# Edits to a nanobody against a pneumococcal YebC/PmpR regulator

The target is a YebC/PmpR family DNA-binding transcriptional regulator from Streptococcus pneumoniae, possibly a single domain of it. Every structure and binding outcome here comes from computation, not experiment.

Target sequence: TRPPANVRAAFGKNGGNMGASGSVSYLFDNKGVIVFGGEDADAVFEQLLEADVDVDDVEAQEGTITVYTAPTDLHKAIVALRESGIEEFQVTELEMIPQSEVELSGEALETFEKLYSVLEDDEDVQKIYTNVDGF

Starting nanobody: EVQLVESGGGTVQPGGSLRLSCEVSGTDFSRTDNGWDRQAPGKQRELVATITSGGITDYADSVKGRFAISRDKDKNTVYLEMNNLKPEDTAVYYCDVLRPFPLGGIAAQSWGQGTQVTVSS

Predicted complex (target, then binder):
């Protein structure tokens, strides 16, 4: 079984230095994300609270509602929304939401782009999350 | 390349117990966040348990008090102890790993092929 040597080698060859640091949670919040058609975010928020869903936020934009939940409450939220009459969902996923976004430029951006490309080409990677703006 | 090998699934009667294992290779296990997801036929995938690299755990309400996630860093293995199993726990269970890459704030997610758990009366 191959270790992630291709990612580490890309870092080394391109002047990158993989830190040995921390968990994902210092850069991202894991959330349940649900997207469906609707206009009234406040009504949706209230319905989910009544269903004892841990709702982080509900947004409405251009006829679309986006719900953010605790990741372990995604399923409960979907059930509650279906019981309220919503049958079609555009998105029902767990996502890693960046706590903040950063802009990179110059050499740092070039190094980041090489890493991102290596991960995109890796068949064992199913999703990539980043806090770099524009990606 | 990262690999995830789940095992320990099977068929049990209600009230029974199972222990799922997931051996993680191809990455620095000490820095990964891990989890277990499940998907029953015709239903959405559900995140049931998580454990951070620092050992902090969280659970879906449906399994709290019955399931326990843990890690063995010496064996690069994530476990899910499932007790007092119910028919509604019937699903394919997937091991989930999240790997941080500090350069540029990247996280890469991988999951395994899954292992079947069936709870039948």
């Amino acid at each position: 079984t191959r270790p992630p040597a291709n990612v580490r080698a890309a870092f080394g060859k391109n002047g990158g230095n993989m830190g040995a640091s921390g968990s994902v949670s210092y850069l991202f919040d894991n959330k349940g994300v649900i997207v469906f058609g609707g206009e009234d975010a406040d009504a949706v928020f209230e319905q989910l609270l009544e269903a004892d869903v841990d709702v982080d936020d509900v947004e409405a934009q251009e006829g679309t509602i986006t719900v953010y939940t605790a990741p372990t409450d995604l399923h409960k939220a979907i059930v509650a929304l279906r019981e309220s009459g919503i049958e079609e969902f555009q998105v029902t996923e767990l996502e890693m939401i960046p706590q903040s976004e950063v802009e990179l430029s110059g050499e740092a951006l070039e190094t980041f782009e090489k890493l991102y490309s290596v991960l995109e080409d890796d068949e064992d990677v199913q999703k990539i999350y980043t806090n770099v703006d524009g990606f | 390349e990262v690999q995830l090998v789940e095992s320990g699934g099977g068929t049990v009667q209600p009230g029974g117990s199972l222990r799922l294992s997931c051996e993680v290779s191809g990455t620095d296990f000490s820095r990964t966040d891990n989890g277990w997801d499940r998907q029953a036929p015709g239903k959405q995938r559900e995140l049931v348990a998580t454990i951070t690299s620092g050992g902090i755990t969280d659970y879906a309400d449906s399994v709290k008090g019955r399931f326990a996630i843990s890690r063995d860093k010496d064996k690069n293995t994530v476990y899910l102890e499932m007790n007092n199993l119910k028919p509604e726990d019937t699903a394919v269970y997937y091991c989930d790993v999240l790997r941080p890459f500090p350069l540029g704030g990247i996280a890469a997610q991988s999951w395994g092929q899954g292992t079947q758990v069936t709870v039948s009366s």

Numbering runs sequentially along each chain, without an antibody scheme.

The starting nanobody sits mainly on its CDR3 loop. Its G105, A107 and Q109 pair backbone to backbone with the target's Q126–N131 stretch, much like an added β-strand. Nearby, the binder's F101 and I106 lie against a hydrophobic helix bearing L115 and L119, and its L98 meets the target's V24, M96 and Y129. From the framework, Q44 hydrogen-bonds to the target's T92, while L47 rests on the target's P71, T72 and L94.

Each trial is compared with the working design, the best so far.

## 1. Positions 27 and 98

The edits are T to A at position 27 and L to I at position 98. Predicted affinity is essentially unchanged.

Position 27, in CDR1, has no stable contact either way. Isoleucine, which branches closer to the backbone than leucine, keeps the target's V24 but loses M96 and Y129. The binder's I106 meanwhile gains the target's Y116, I128 and T130, which may compensate. Neither edit is kept.

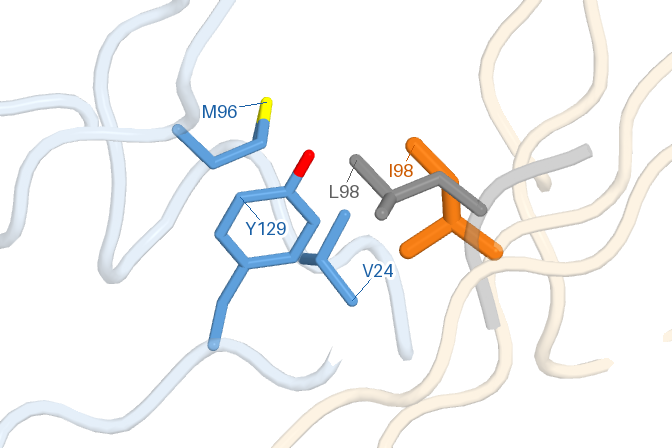
L to I at position 98 near the target's V24, M96 and Y129, with the old side chain gray, the new one orange and target residues blue. Only one of the repeated predictions is pictured each time, with dashes for its possible hydrogen bonds; the text counts only contacts that most of the models share.

## 2. Positions 53 and 99

This trial changes S to A at position 53 and R to P at position 99. Predicted binding is far weaker.

The variant has no reliable pose. Before, S53 in CDR2 only grazed the target's S23, and R99 its V24 and V125. Such light contacts do not explain the loss, though proline's rigid backbone could distort CDR3. Both edits are dropped.

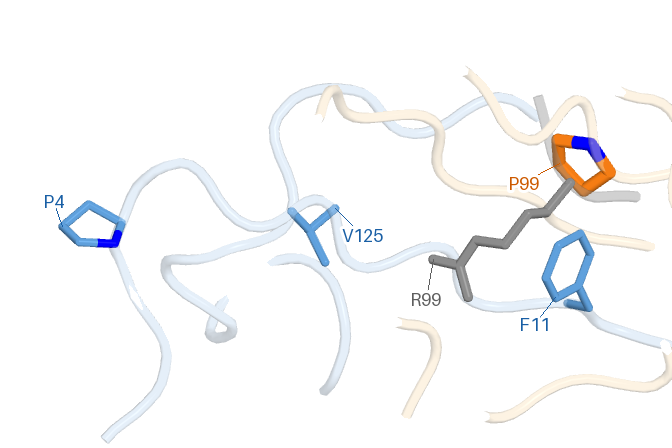
R to P at position 99, with the target's P4, F11 and V125.

## 3. Positions 26, 27 and 106

With G to T at position 26, T to Y at position 27 and I to M at position 106, predicted affinity decreases sharply.

No dependable complex emerges. The CDR1 positions had no lasting contacts, whereas I106 lay against the target's F112, L115 and L119. Flexible methionine may fit that surface less well, but the edits cannot be separated, and none is kept.

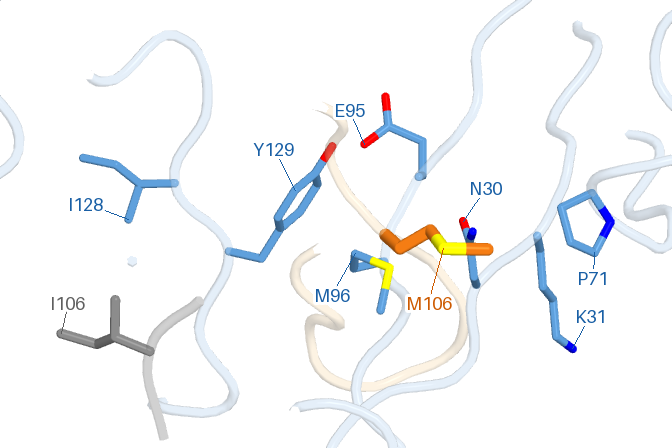
I to M at position 106, laid onto the earlier design's pose, with target residues including M96, I128 and Y129.

## 4. Positions 59 and 101

Here the edits are Y to M at position 59 and F to L at position 101. Predicted binding is much weaker.

The variant cannot be placed with confidence. Y59 only brushed the target's T72, while F101 covered its L115 and L119. Leucine lacks the broad aromatic face, a plausible cause that this pair does not isolate. The working design stays.

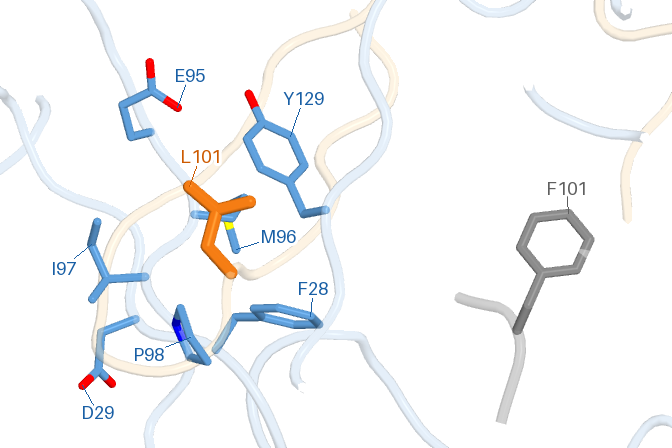
F to L at position 101, laid onto the earlier design's pose, with target residues including F28, M96 and Y129.

## 5. Positions 28 and 105

D to Y at position 28 comes with G to S at position 105. Predicted affinity decreases greatly.

The pose becomes uncertain. The binder's D28 had no regular contact, but G105 hydrogen-bonded through its backbone to the target's T130 and N131. Glycine allows close approach and unusual backbone angles, so even serine might disturb this pairing. The edits are discarded.

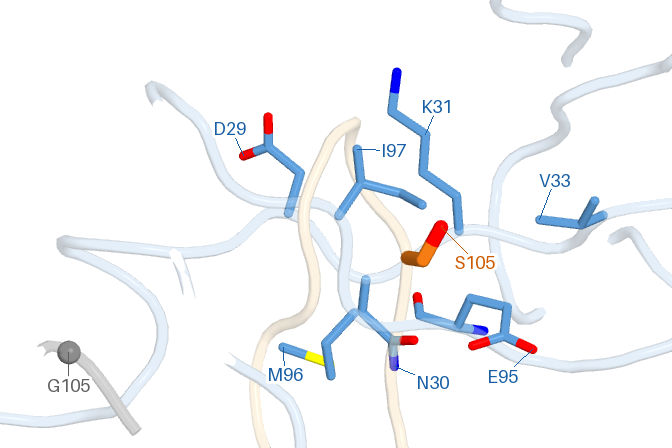
G to S at position 105, laid onto the earlier design's pose, with target residues including N30, K31 and M96.

## 6. Positions 27, 98 and 103

The edits are T to D at position 27, L to R at position 98 and L to D at position 103. Predicted binding holds about level.

Position 27 stays off the target. R98 keeps only the target's M96, and D103 gives up T111 for a glancing touch on L115. Elsewhere, the binder's P100 gains the target's S23, and A107 gains M96. Since both leucines can give way to charged residues, neither seems essential. Nothing is carried forward.

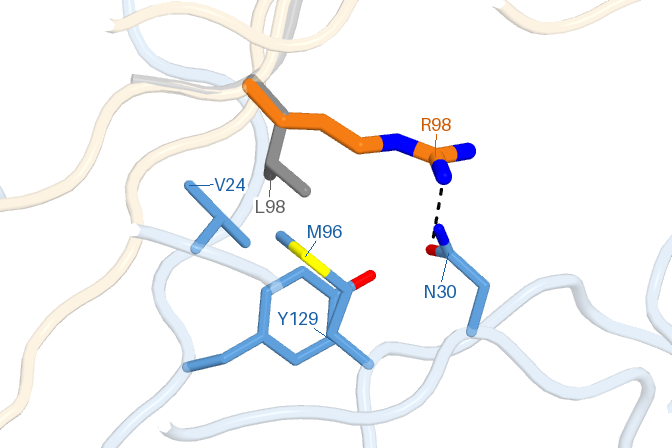
L to R at position 98, with the target's V24, N30, M96 and Y129.

## 7. Positions 100 and 107

P to R at position 100 and A to S at position 107 are made together. Predicted binding is far weaker.

No credible pose remains. P100 had rested on the target's V24, and A107 on V24, F28 and Y129. A long charged chain and a hydroxyl probably suit this nonpolar patch poorly, though either could be responsible. Both are set aside.

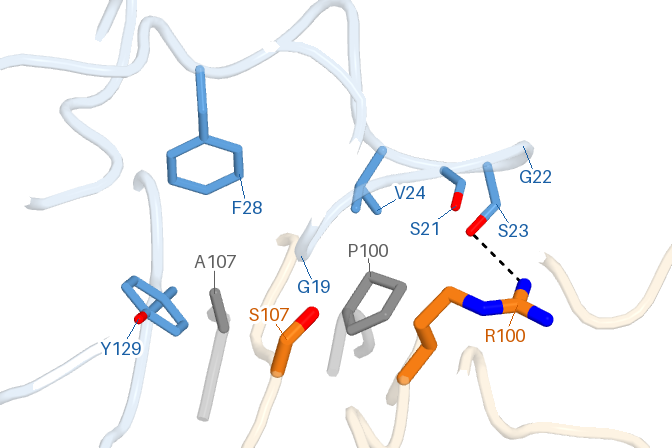
A to S at position 107 and P to R at position 100, with target residues including V24, F28 and Y129.

## 8. Positions 31 and 104

This trial changes R to S at position 31 and G to Y at position 104. Predicted affinity increases.

R31 skimmed the target's A20–S23 stretch, and serine skims only S23. G104 offered a backbone hydrogen bond to the target's T130. Tyrosine instead lies against T111, F112 and L115 on the helix. Covering that largely hydrophobic surface is the likelier source of the gain, although serine may contribute. Both edits enter the working design.

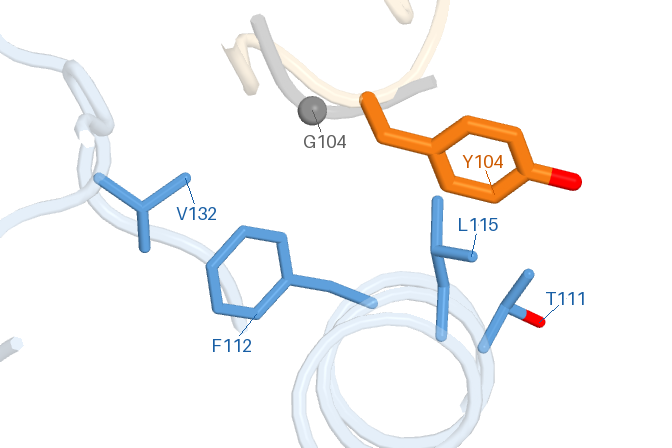
G to Y at position 104, with the target's T111, F112, L115 and V132.

## 9. Positions 100 and 109

With P to G at position 100 and Q to L at position 109, predicted binding is stronger.

The pose shifts, and G100 only grazes the target's V24, where proline had packed. L109 preserves the backbone bonds to the target's Q126 and K127, but trades glutamine's hydrogen bond and packing with Y129 for packing on K127. The binder's L98 leaves the target's V24 and Y129, and A107 exchanges F28 for M96. These contacts do not readily explain the gain; glycine may let the loop settle differently. Both edits are carried forward.

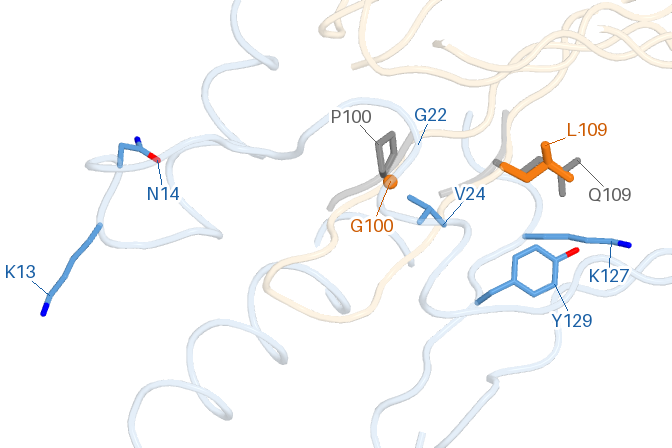
Q to L at position 109 and P to G at position 100, with target residues including V24, K127 and Y129.

## 10. Positions 26, 103 and 107

The edits are G to F at position 26, L to P at position 103 and A to M at position 107. Predicted affinity increases.

F26 makes a faint new contact with the target's P4, and position 103 has no stable partner before or after. Alanine at 107 touched the target's M96 and Y129. Methionine reaches V24, S25, F28 and M96 while keeping the backbone bond to Y129. The binder's L98 also regains Y129, and I106 adds I128 and T130. A flexible nonpolar chain filling this patch is an attractive explanation, though not an isolated one. All the edits are adopted.

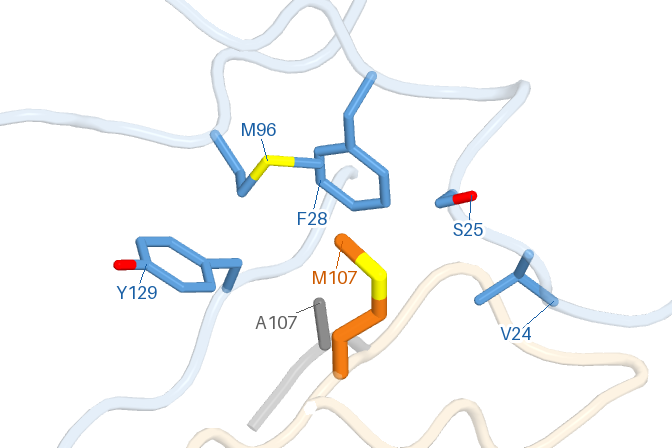
A to M at position 107, with the target's V24, S25, F28, M96 and Y129.

## 11. Positions 32 and 54

T to N at position 32 comes with G to D at position 54. Predicted binding stays about the same.

Neither original residue had a consistent contact. N32 just reaches the target's G19, and D54 finds no partner, so both appear peripheral. The working design is retained.

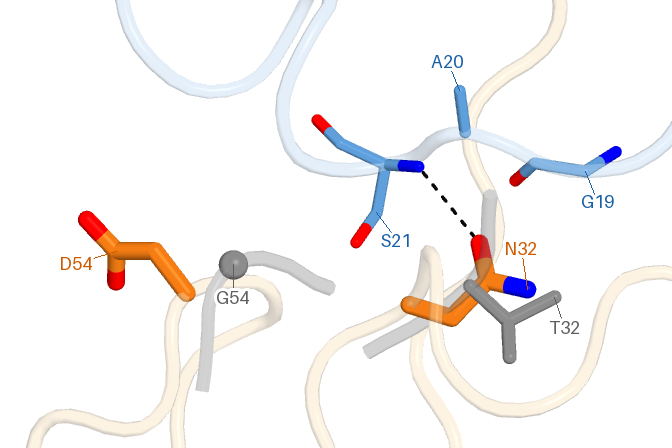
T to N at position 32 and G to D at position 54, with the target's G19, A20 and S21.

## 12. Positions 32 and 57

Here T to N at position 32 is paired with T to I at position 57. Predicted affinity shows no clear change.

N32 again brushes the target's G19. Position 57, in CDR2, stays out of contact, so its added hydrophobicity has no target surface to cover. Neither edit is kept.

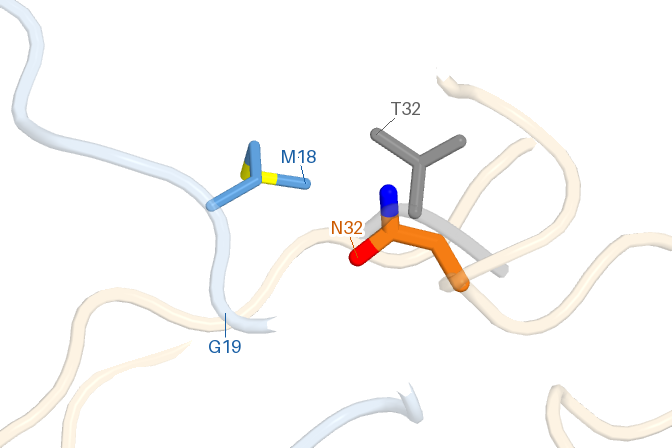
T to N at position 32, with the target's M18 and G19.

## 13. Positions 27, 103 and 110

This trial changes T to D at position 27, P to Y at position 103 and S to T at position 110. Predicted binding is weaker.

D27 loses a faint contact with the target's R8, while Y103 newly meets M18. T110 keeps the hydrogen bond to the target's D124 backbone and adds packing there. The binder's M107 gains packing on Y129, but I106 loses the target's Y116, L119 and I128. That loosening may outweigh the additions. The edits are dropped.

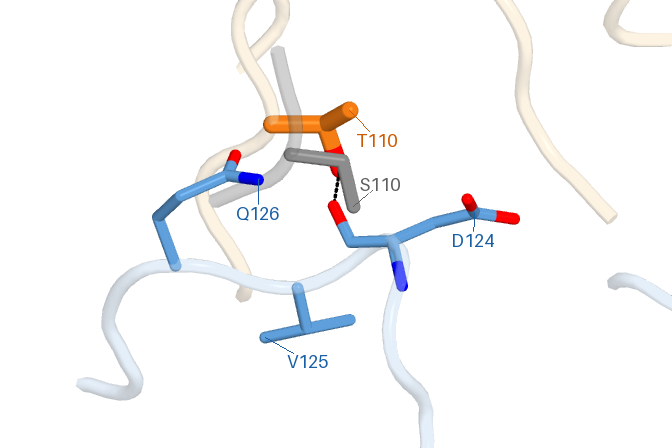
S to T at position 110, with the target's D124, V125 and Q126.

## 14. Positions 105, 108 and 110

With G to E at position 105, A to L at position 108 and S to R at position 110, predicted affinity decreases steeply.

There is no trustworthy pose. The binder's G105 had bonded to the target's T130 and N131, its A108 nestled against L119 and V125, and its S110 bonded to the D124 backbone. Enlarging these small residues together probably crowds the strand pairing. The working design stands.

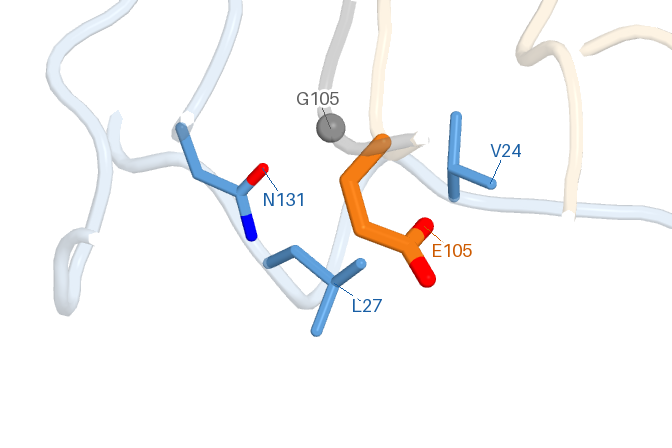
G to E at position 105, with the target's V24, L27 and N131.

## 15. Positions 101 and 102

The edits are F to Y at position 101 and P to R at position 102. Predicted affinity decreases.

In the working design, F101 bridges the target's V7 and F11 on one helix and L115 and L119 on another. Tyrosine keeps only L115 and L119, perhaps because its hydroxyl fits poorly there. R102 meets the target's G22 instead of V24. The binder's G105 and M107 add contacts with the target's N131 and Y129, apparently too little to compensate. Neither edit is kept.

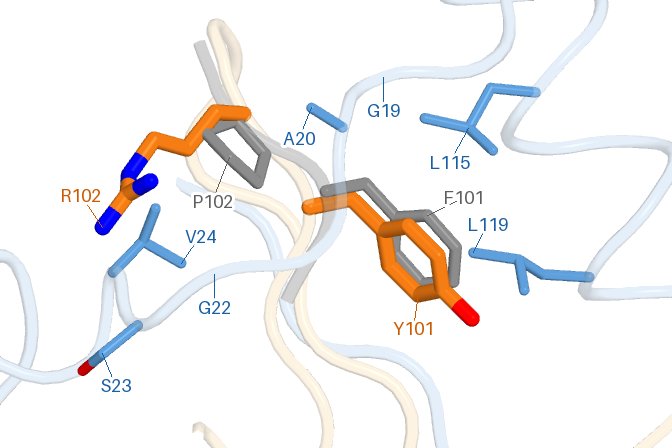
F to Y at position 101 and P to R at position 102, with target residues including G22, V24, L115 and L119.

## 16. Positions 101 and 107

F to W at position 101 comes with M to Y at position 107. Predicted binding is weaker.

Tryptophan also loses the target's V7 and F11. Y107 keeps its backbone bond and lies against the target's F28 and Y129, but gives up V24, S25 and M96. The pose shifts: the binder's Y104 and L109 gain the target's A108 and Y129, while its Q44, L47 and L98 lose T92, L94 and Y129, respectively. The bulkier rings may push the nanobody out of position. Both edits are discarded.

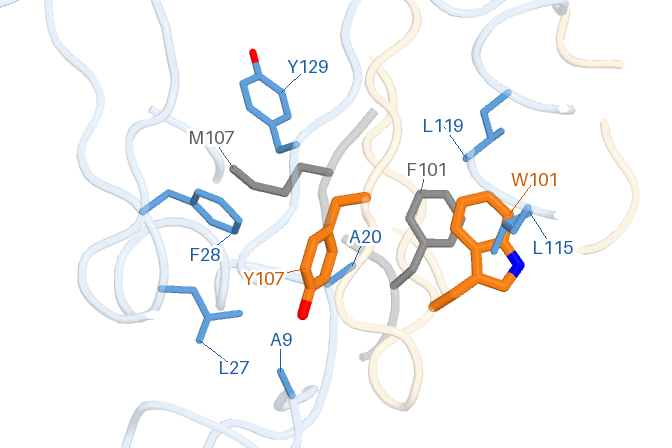
M to Y at position 107 and F to W at position 101, with target residues including F28, L115, L119 and Y129.

## The final design

The best design is that of trial 10, which includes the edits of trials 8 and 9. It differs from the start by F26, S31, G100, P103, Y104, M107 and L109. Its predicted binding is far stronger, and its modelled interface is confident.

Final nanobody: EVQLVESGGGTVQPGGSLRLSCEVSFTDFSSTDNGWDRQAPGKQRELVATITSGGITDYADSVKGRFAISRDKDKNTVYLEMNNLKPEDTAVYYCDVLRGFPPYGIMALSWGQGTQVTVSS

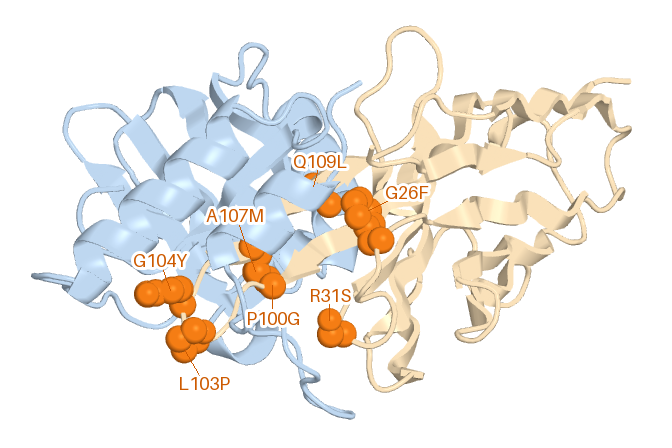
The whole final complex, with the target pale blue, the binder pale orange and the side chains that differ from the start as orange spheres.

## What this target wants

The predictions favor a CDR3 that pairs its backbone with the target's Q126–N131 stretch and covers the hydrophobic surfaces alongside. On the helices, they favor phenylalanine at binder position 101, tyrosine at 104 and isoleucine at 106. Over the target's V24, F28 and M96, they favor flexible, nonpolar methionine at binder position 107. Along the paired strand, small residues fare best at 105, 108 and 110, while leucine serves at 109 alongside glycine at 100.

Predicted affinity decreases in every variant that replaces the binder's G105 or F101, and in those with serine or tyrosine at 107, proline at 99, or arginine at 100 or 102. These are the changes to avoid, though each came with other edits. Binder position 98 appears tolerant, and the changes tried at 32, 54 and 57 bring no predicted benefit.